# Binding a strand edge on pimeloyl-ACP methyl ester esterase

The starting design, a 68-residue minibinder, lays its sixth strand alongside an exposed strand of its target, bacterial pimeloyl-[acyl-carrier protein] methyl ester esterase. Every structure and binding outcome here is computed, not measured.

Target: MTNAAVWFSVSGDGEPLVALHPGGTDSRAMEPLLAELADYRRILIDRPGHGRSADSAGPWCFEDMADVIAGVLEELGVDSAHVVGWSDGAIVGLQLALRRPELVRSLVFGAGVFHHEGWRDGVLGGEPPDFMSDAYAEVSPDGRDHWRVVVAKSAALHAVAPTVSTTDLAHLVMPVLVVAGDDDEVRIEHLIEMFEALPDGELAILPRATHGALIEKPDLLARLIRDLHHPAGNGLAPIRRE

Starting binder: EESDADFSLKKQEIDEEDGTASALFYNKKKKEDVDGTDPKIRETKNGNLIATFTIGDFERTVGYKKLD

Folding the sequences together gives this model.
Amino acid sequence: MTNAAVWFSVSGDGEPLVALHPGGTDSRAMEPLLAELADYRRILIDRPGHGRSADSAGPWCFEDMADVIAGVLEELGVDSAHVVGWSDGAIVGLQLALRRPELVRSLVFGAGVFHHEGWRDGVLGGEPPDFMSDAYAEVSPDGRDHWRVVVAKSAALHAVAPTVSTTDLAHLVMPVLVVAGDDDEVRIEHLIEMFEALPDGELAILPRATHGALIEKPDLLARLIRDLHHPAGNGLAPIRRE
Amino acid sequence: EESDADFSLKKQEIDEEDGTASALFYNKKKKEDVDGTDPKIRETKNGNLIATFTIGDFERTVGYKKLD
């Protein structure tokens, strides 16, 4: 019907950093974390069907969303960037890293799964809280009534995707931080499996943090992100990183 | 002292026909609305419009990329 368009914003100067928001939200959810990273050139993108971006036709696919992210970087003349993704945004970031590794300087894989069976039992489904639909209605070009459509698309997506394998993960040569809360929606053993498959991986399980760690502990996350980007070395007595 | 990150975008408009743009921000430190000023509109290689606004001593670029 209308031509779909994807919203983006760029702020600041410095190393380019793309922020990829959780499902059911938009780039506003990334703002507390990005406030701790103000010295980066921060690139915010609302994915199709989220926030200020119109929905795309047909079912959602993480790979298609990653290709949209790549297209935005191309429009901005960005040769490569650090990528920080949370929840579904982490999964899109993972797909971007697999499909376009040359665009991804590093990946923060926050509170995501590399396979859809990695979510804890019972965390998928249910009705999203009213604050999510209200936030969607405030800015969406598709209007409030389309919220039920994007919720259904999200549920359909999560039923079958992602399906990345540990063999696929072993191809990621860029630095990757796997991070989640200790009271998060992802199985911790799933994240350990991911970490062990990564050629240049880091792992952080944050104490007293939920799926909302973006809001709960943005300063701690920012510190871990900076250390990923600018490591001081391998420590006093490394076992794995030699 | 103000940081770029103290300003969050509330509303924006880029009018393709008129070649005009406006944006409203919220200054989280002063707790007040601030208009973006001096909009500079440009067209990308692929015909998408983007606008760069001045907010105090900072700049903010916003835009849309049409999906294929």

Binder T61, G63, K65 and L67 form backbone hydrogen bonds with target V10, F8, V6 and A4, respectively. Binder L9, Q12 and Y64 meet target W7, and binder I50 rests on target F8. Binder T44, N46 and N48 hydrogen-bond to E75 on a target helix, while binder D4 forms a salt bridge with target R42.

Each trial changes the binder and is compared with the baseline, the best design so far.

## The strand pairing and its flanks

Q: In trial 1, which direction does binding move with Q12R and E59F?

A: Sharply downward, by prediction. Binder Q12 hydrogen-bonds to target W7, while E59 in strand 6 only grazes target V10, S11 and G12. The variant has no reliable pose, so its contacts cannot tell us whether the added charge or the aromatic ring is responsible.

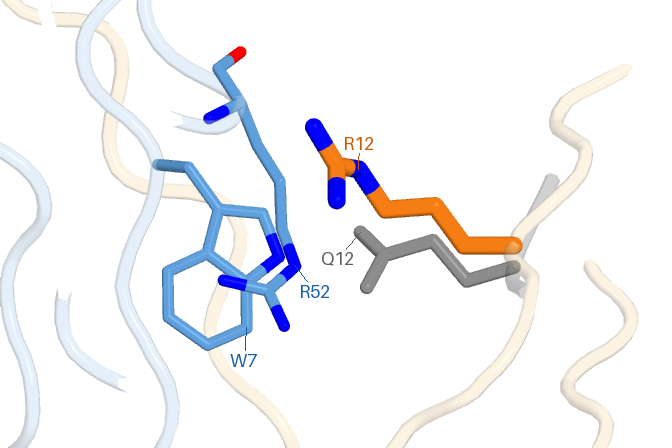
Q12R near target W7 and R52, overlaid on the earlier pose, with the old side chain gray, the new one orange and target residues blue. These views use one predicted model apiece and draw its polar contacts as dashes; the text counts only contacts that most of the models share.

Q: How do G63L and L67M rate in trial 2?

A: Most likely very harmful to binding. Binder G63 pairs with target F8, and L67, just past the strand, packs against target A4, V6, P48 and V68. No dependable pose emerges. Leucine may crowd a spot where glycine needs no side-chain room, but the changes are not tested apart.

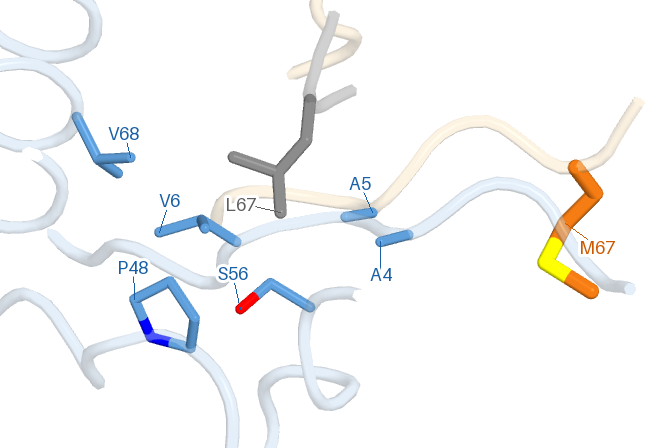
L67M overlaid on the earlier pose, beside target A4, V6, P48 and V68.

Q: Does trial 3, with T61N and K66I, improve on the baseline?

A: No, predicted binding declines steeply. Binder T61 bonds to the backbone of target V10 and packs against it, whereas K66 merely brushes target A4 and A5. The variant's placement is uncertain. Asparagine suits strands less well than threonine, although either change could be the cause.

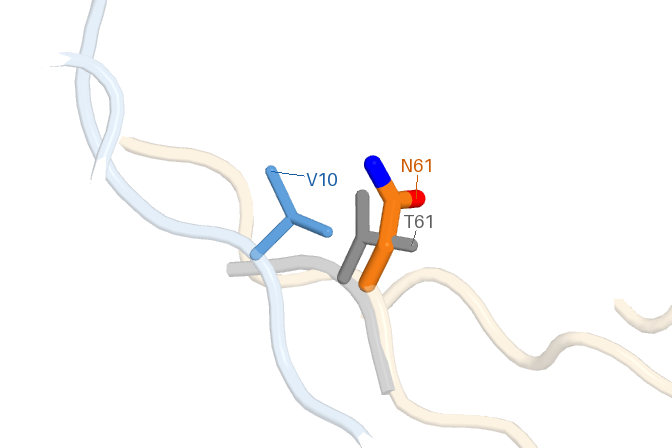
T61N beside target V10.

Q: How does trial 4, D4L with R60Q, look for binding?

A: Poor; modelled binding deteriorates. Binder L4 lies against target S11, giving up aspartate's salt bridge to R42 and hydrogen bond to the G12 backbone. Binder R60 touches target S11 near the like-charged R42, and Q60 instead hydrogen-bonds to S9 and S11. Binder L67 also leaves target P48. Losing the charge pair is a plausible, though not isolated, cause.

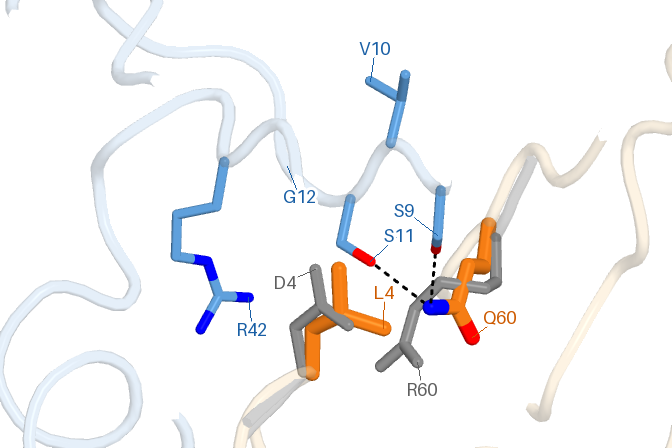
R60Q and D4L among target S9, V10, S11, G12 and R42.

Q: Which way does binding move with F58E in trial 5?

A: Far downward, in the prediction. Binder F58, in strand 6, has no lasting target contact. E58 gains a salt bridge to target R42, and binder K28 gains another to target E31. However, binder D4 shifts its hydrogen bond from target G12 to S11, and binder R60 stops packing on S11. Phenylalanine may support the binder's fold in a way the new charge pairs cannot replace.

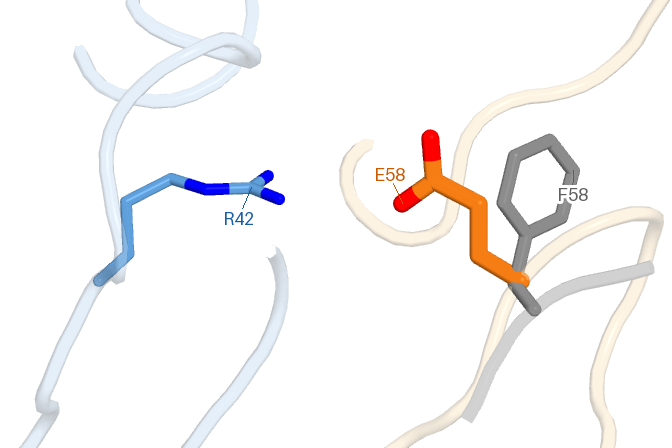
F58E beside target R42.

## Strands 5 and 6 and the N-terminal loop

Q: How does I55V rate in trial 6?

A: Beneficial to binding, most likely, and it joins the baseline. This strand 5 position has no persistent target contact as isoleucine or as the smaller valine, so contacts do not explain the gain.

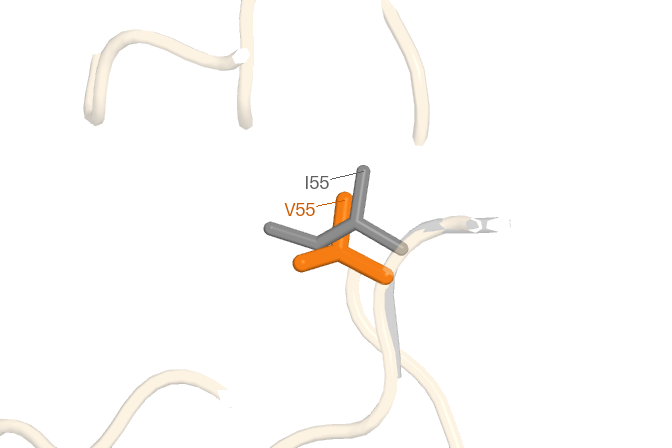
I55V, with no target residue close enough to draw.

Q: Does K66G, in trial 7, improve binding over the baseline?

A: No, it is predicted to fall greatly. Binder K66 only skims target A4 and A5, yet with glycine no trustworthy pose remains. Added flexibility between the pairing residues K65 and L67 could be costly. Isoleucine also features in a failed pose in trial 3, so lysine itself may matter.

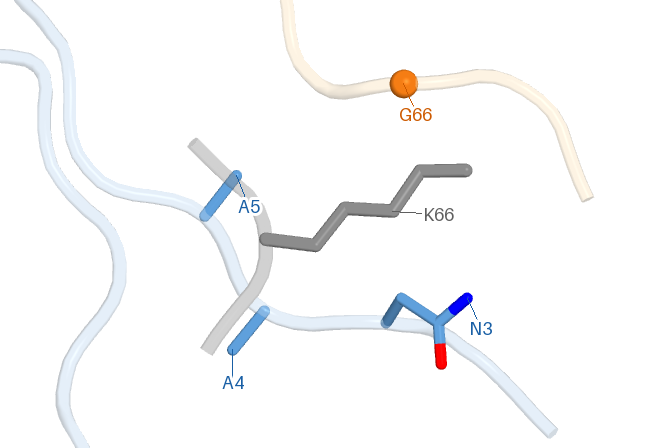
K66G overlaid on the earlier pose, near target N3, A4 and A5.

Q: How do D4H and V62H look in trial 8?

A: Very poor; computed binding deteriorates heavily. Binder H4 packs against target S11, G12, A38 and R42 and hydrogen-bonds to S11 and the A38 backbone, but the salt bridge is gone. Binder V62 lightly touches target W7, F8 and S9, whereas H62 packs on S9 and hydrogen-bonds to it. Binder A5 loses target A35, and binder S8 loses its hydrogen bond to target E31. Either change could account for the drop.

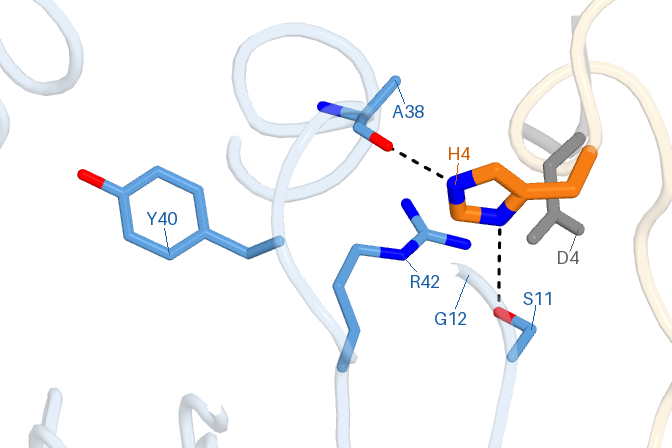
D4H among target S11, G12, A38, Y40 and R42.

Q: In trial 9, where does V62S take binding?

A: Steeply downward, as modelled. Binder S62 packs against target S9, firmer than valine's glancing contact, while binder L67 loses target S56. Since serine and histidine both appear in much poorer designs, valine's branched, strand-favoring shape may count for more than contact with S9.

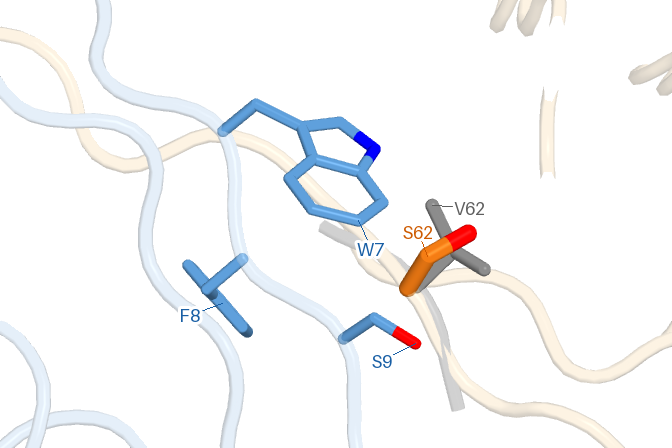
V62S beside target W7, F8 and S9.

Q: How does A5K rate in trial 10?

A: Most likely very damaging to binding. Binder A5, in the N-terminal loop, rests against A35 on a target helix. Lysine leaves no credible pose, perhaps because this close approach suits a small side chain.

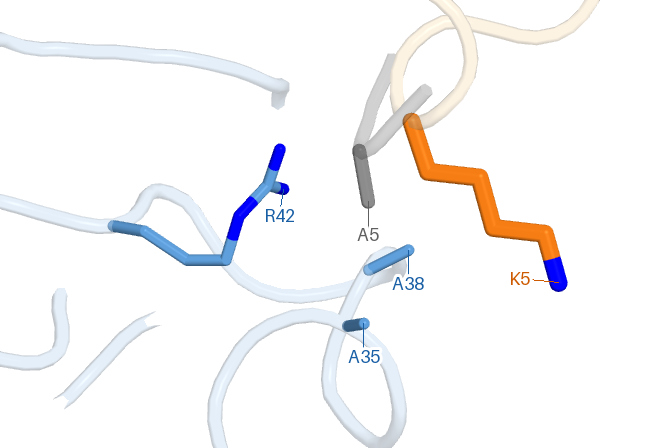
A5K near target A35, A38 and R42.

## The W7 face and the ends of the pairing

Q: Is trial 11, with Q12L, better than the baseline?

A: No, predicted binding declines. In strand 1, binder Q12's hydrogen bond to target W7 gives way to a faint leucine contact. Binder K28 gains a salt bridge to target E31 and binder V62 packs on target S9, without making up the difference. A hydrophobic side chain may be ill suited here.

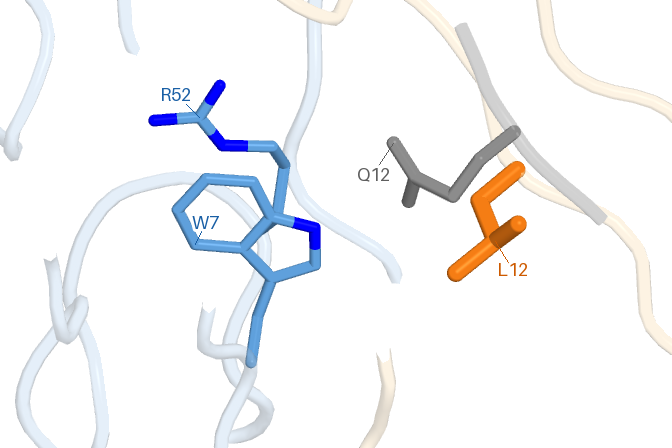
Q12L near target W7 and R52.

Q: How does trial 12, Q12E with R60H, look?

A: Promising: computed binding improves, and both changes enter the baseline. Binder E12 only brushes target W7, so glutamine's hydrogen bond is dispensable in this combination. Binder H60 packs on target S11, as arginine does. The pair makes the binder more negative, which might suit nearby target arginines, but no new contact explains the gain and neither change earns credit alone.

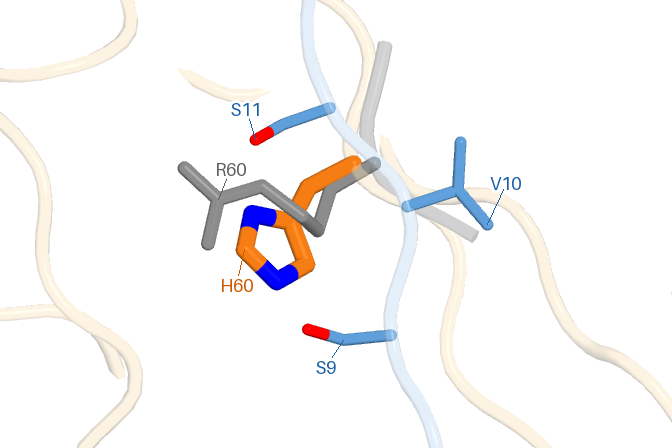
R60H beside target S9, V10 and S11.

Q: Which direction does binding move with L67F in trial 13?

A: Nowhere; the prediction stays about flat, and leucine is kept. Binder F67 retains the backbone bond to target A4 and the packing on A4, V6 and S56. It trades target V68 for P48, A54 and D55. The site appears to accept a ring without rewarding it.

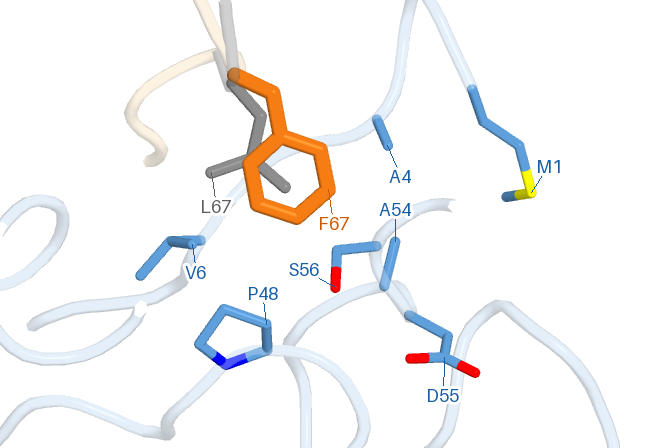
L67F among target A4, V6, P48, A54, D55 and S56.

Q: How do V62P and K65E rate in trial 14?

A: Very harmful to binding, most likely. In this baseline, binder V62 packs on target W7, while K65 pairs with target V6 and lies against G71, V72 and E75. The variant has no convincing pose. Proline tends to break strands, and glutamate could repel target E75, so either may be to blame.

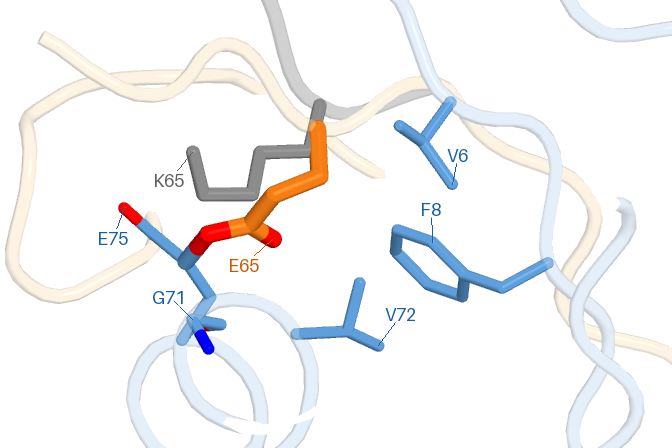
K65E near target V6, F8, G71, V72 and E75.

Q: Does trial 15, with A5F and L67M, improve on the baseline?

A: No, modelled binding declines. Binder F5 extends beyond alanine's contact with target A35 to L34, A38 and R42. Binder M67 keeps the backbone bond to target A4, adds packing on A5, P48 and A54, and loses V68. Broader contact does not help, and the changes cannot be separated. Methionine does allow a pose here, which casts more suspicion on G63L in trial 2.

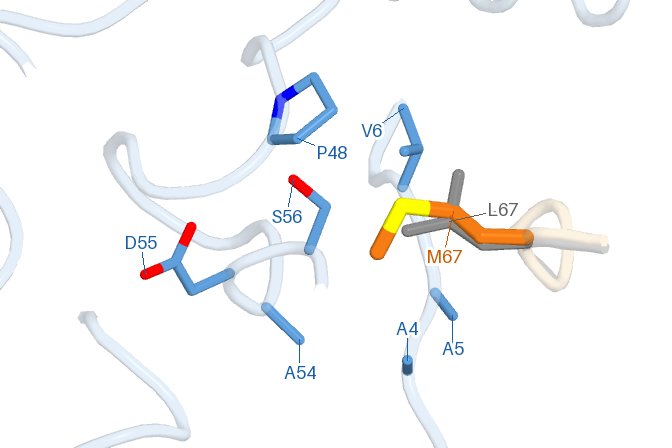
L67M among target A4, V6, P48, A54 and S56.

## The resulting design

The best design comes from trial 12. It carries Q12E, I55V and R60H and is predicted to bind far better than the start, with a confidently modelled interface.

Final binder: EESDADFSLKKEEIDEEDGTASALFYNKKKKEDVDGTDPKIRETKNGNLIATFTVGDFEHTVGYKKLD

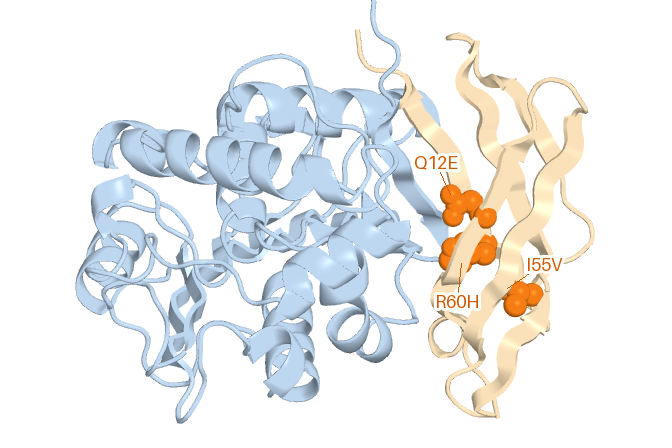
The final complex, with the target pale blue, the binder pale orange and side chains that differ from the start as orange spheres.

## What this target wants

The predictions favor an intact backbone pairing through binder T61, G63, K65 and L67. Within that strand, they favor keeping glycine at 63, valine at 62 and lysine at 65 and 66, although the evidence for 63 and 65 comes from paired changes. Position 67 takes a large hydrophobic residue, leucine or phenylalanine.

On the flanks, the favored design has acidic D4 facing target R42 and small A5 against target A35. Binder L9, Y64 and I50 cover target W7 and F8, and polar T44, N46 and N48 meet target E75, though these six are never varied. The predictions also favor V55, and E12 together with H60.

They disfavor leucine at 12, long or bulky side chains at 5, strand-weakening residues along the pairing, and exchanging F58 for glutamate. Extra contacts alone are a poor guide to predicted binding on this surface.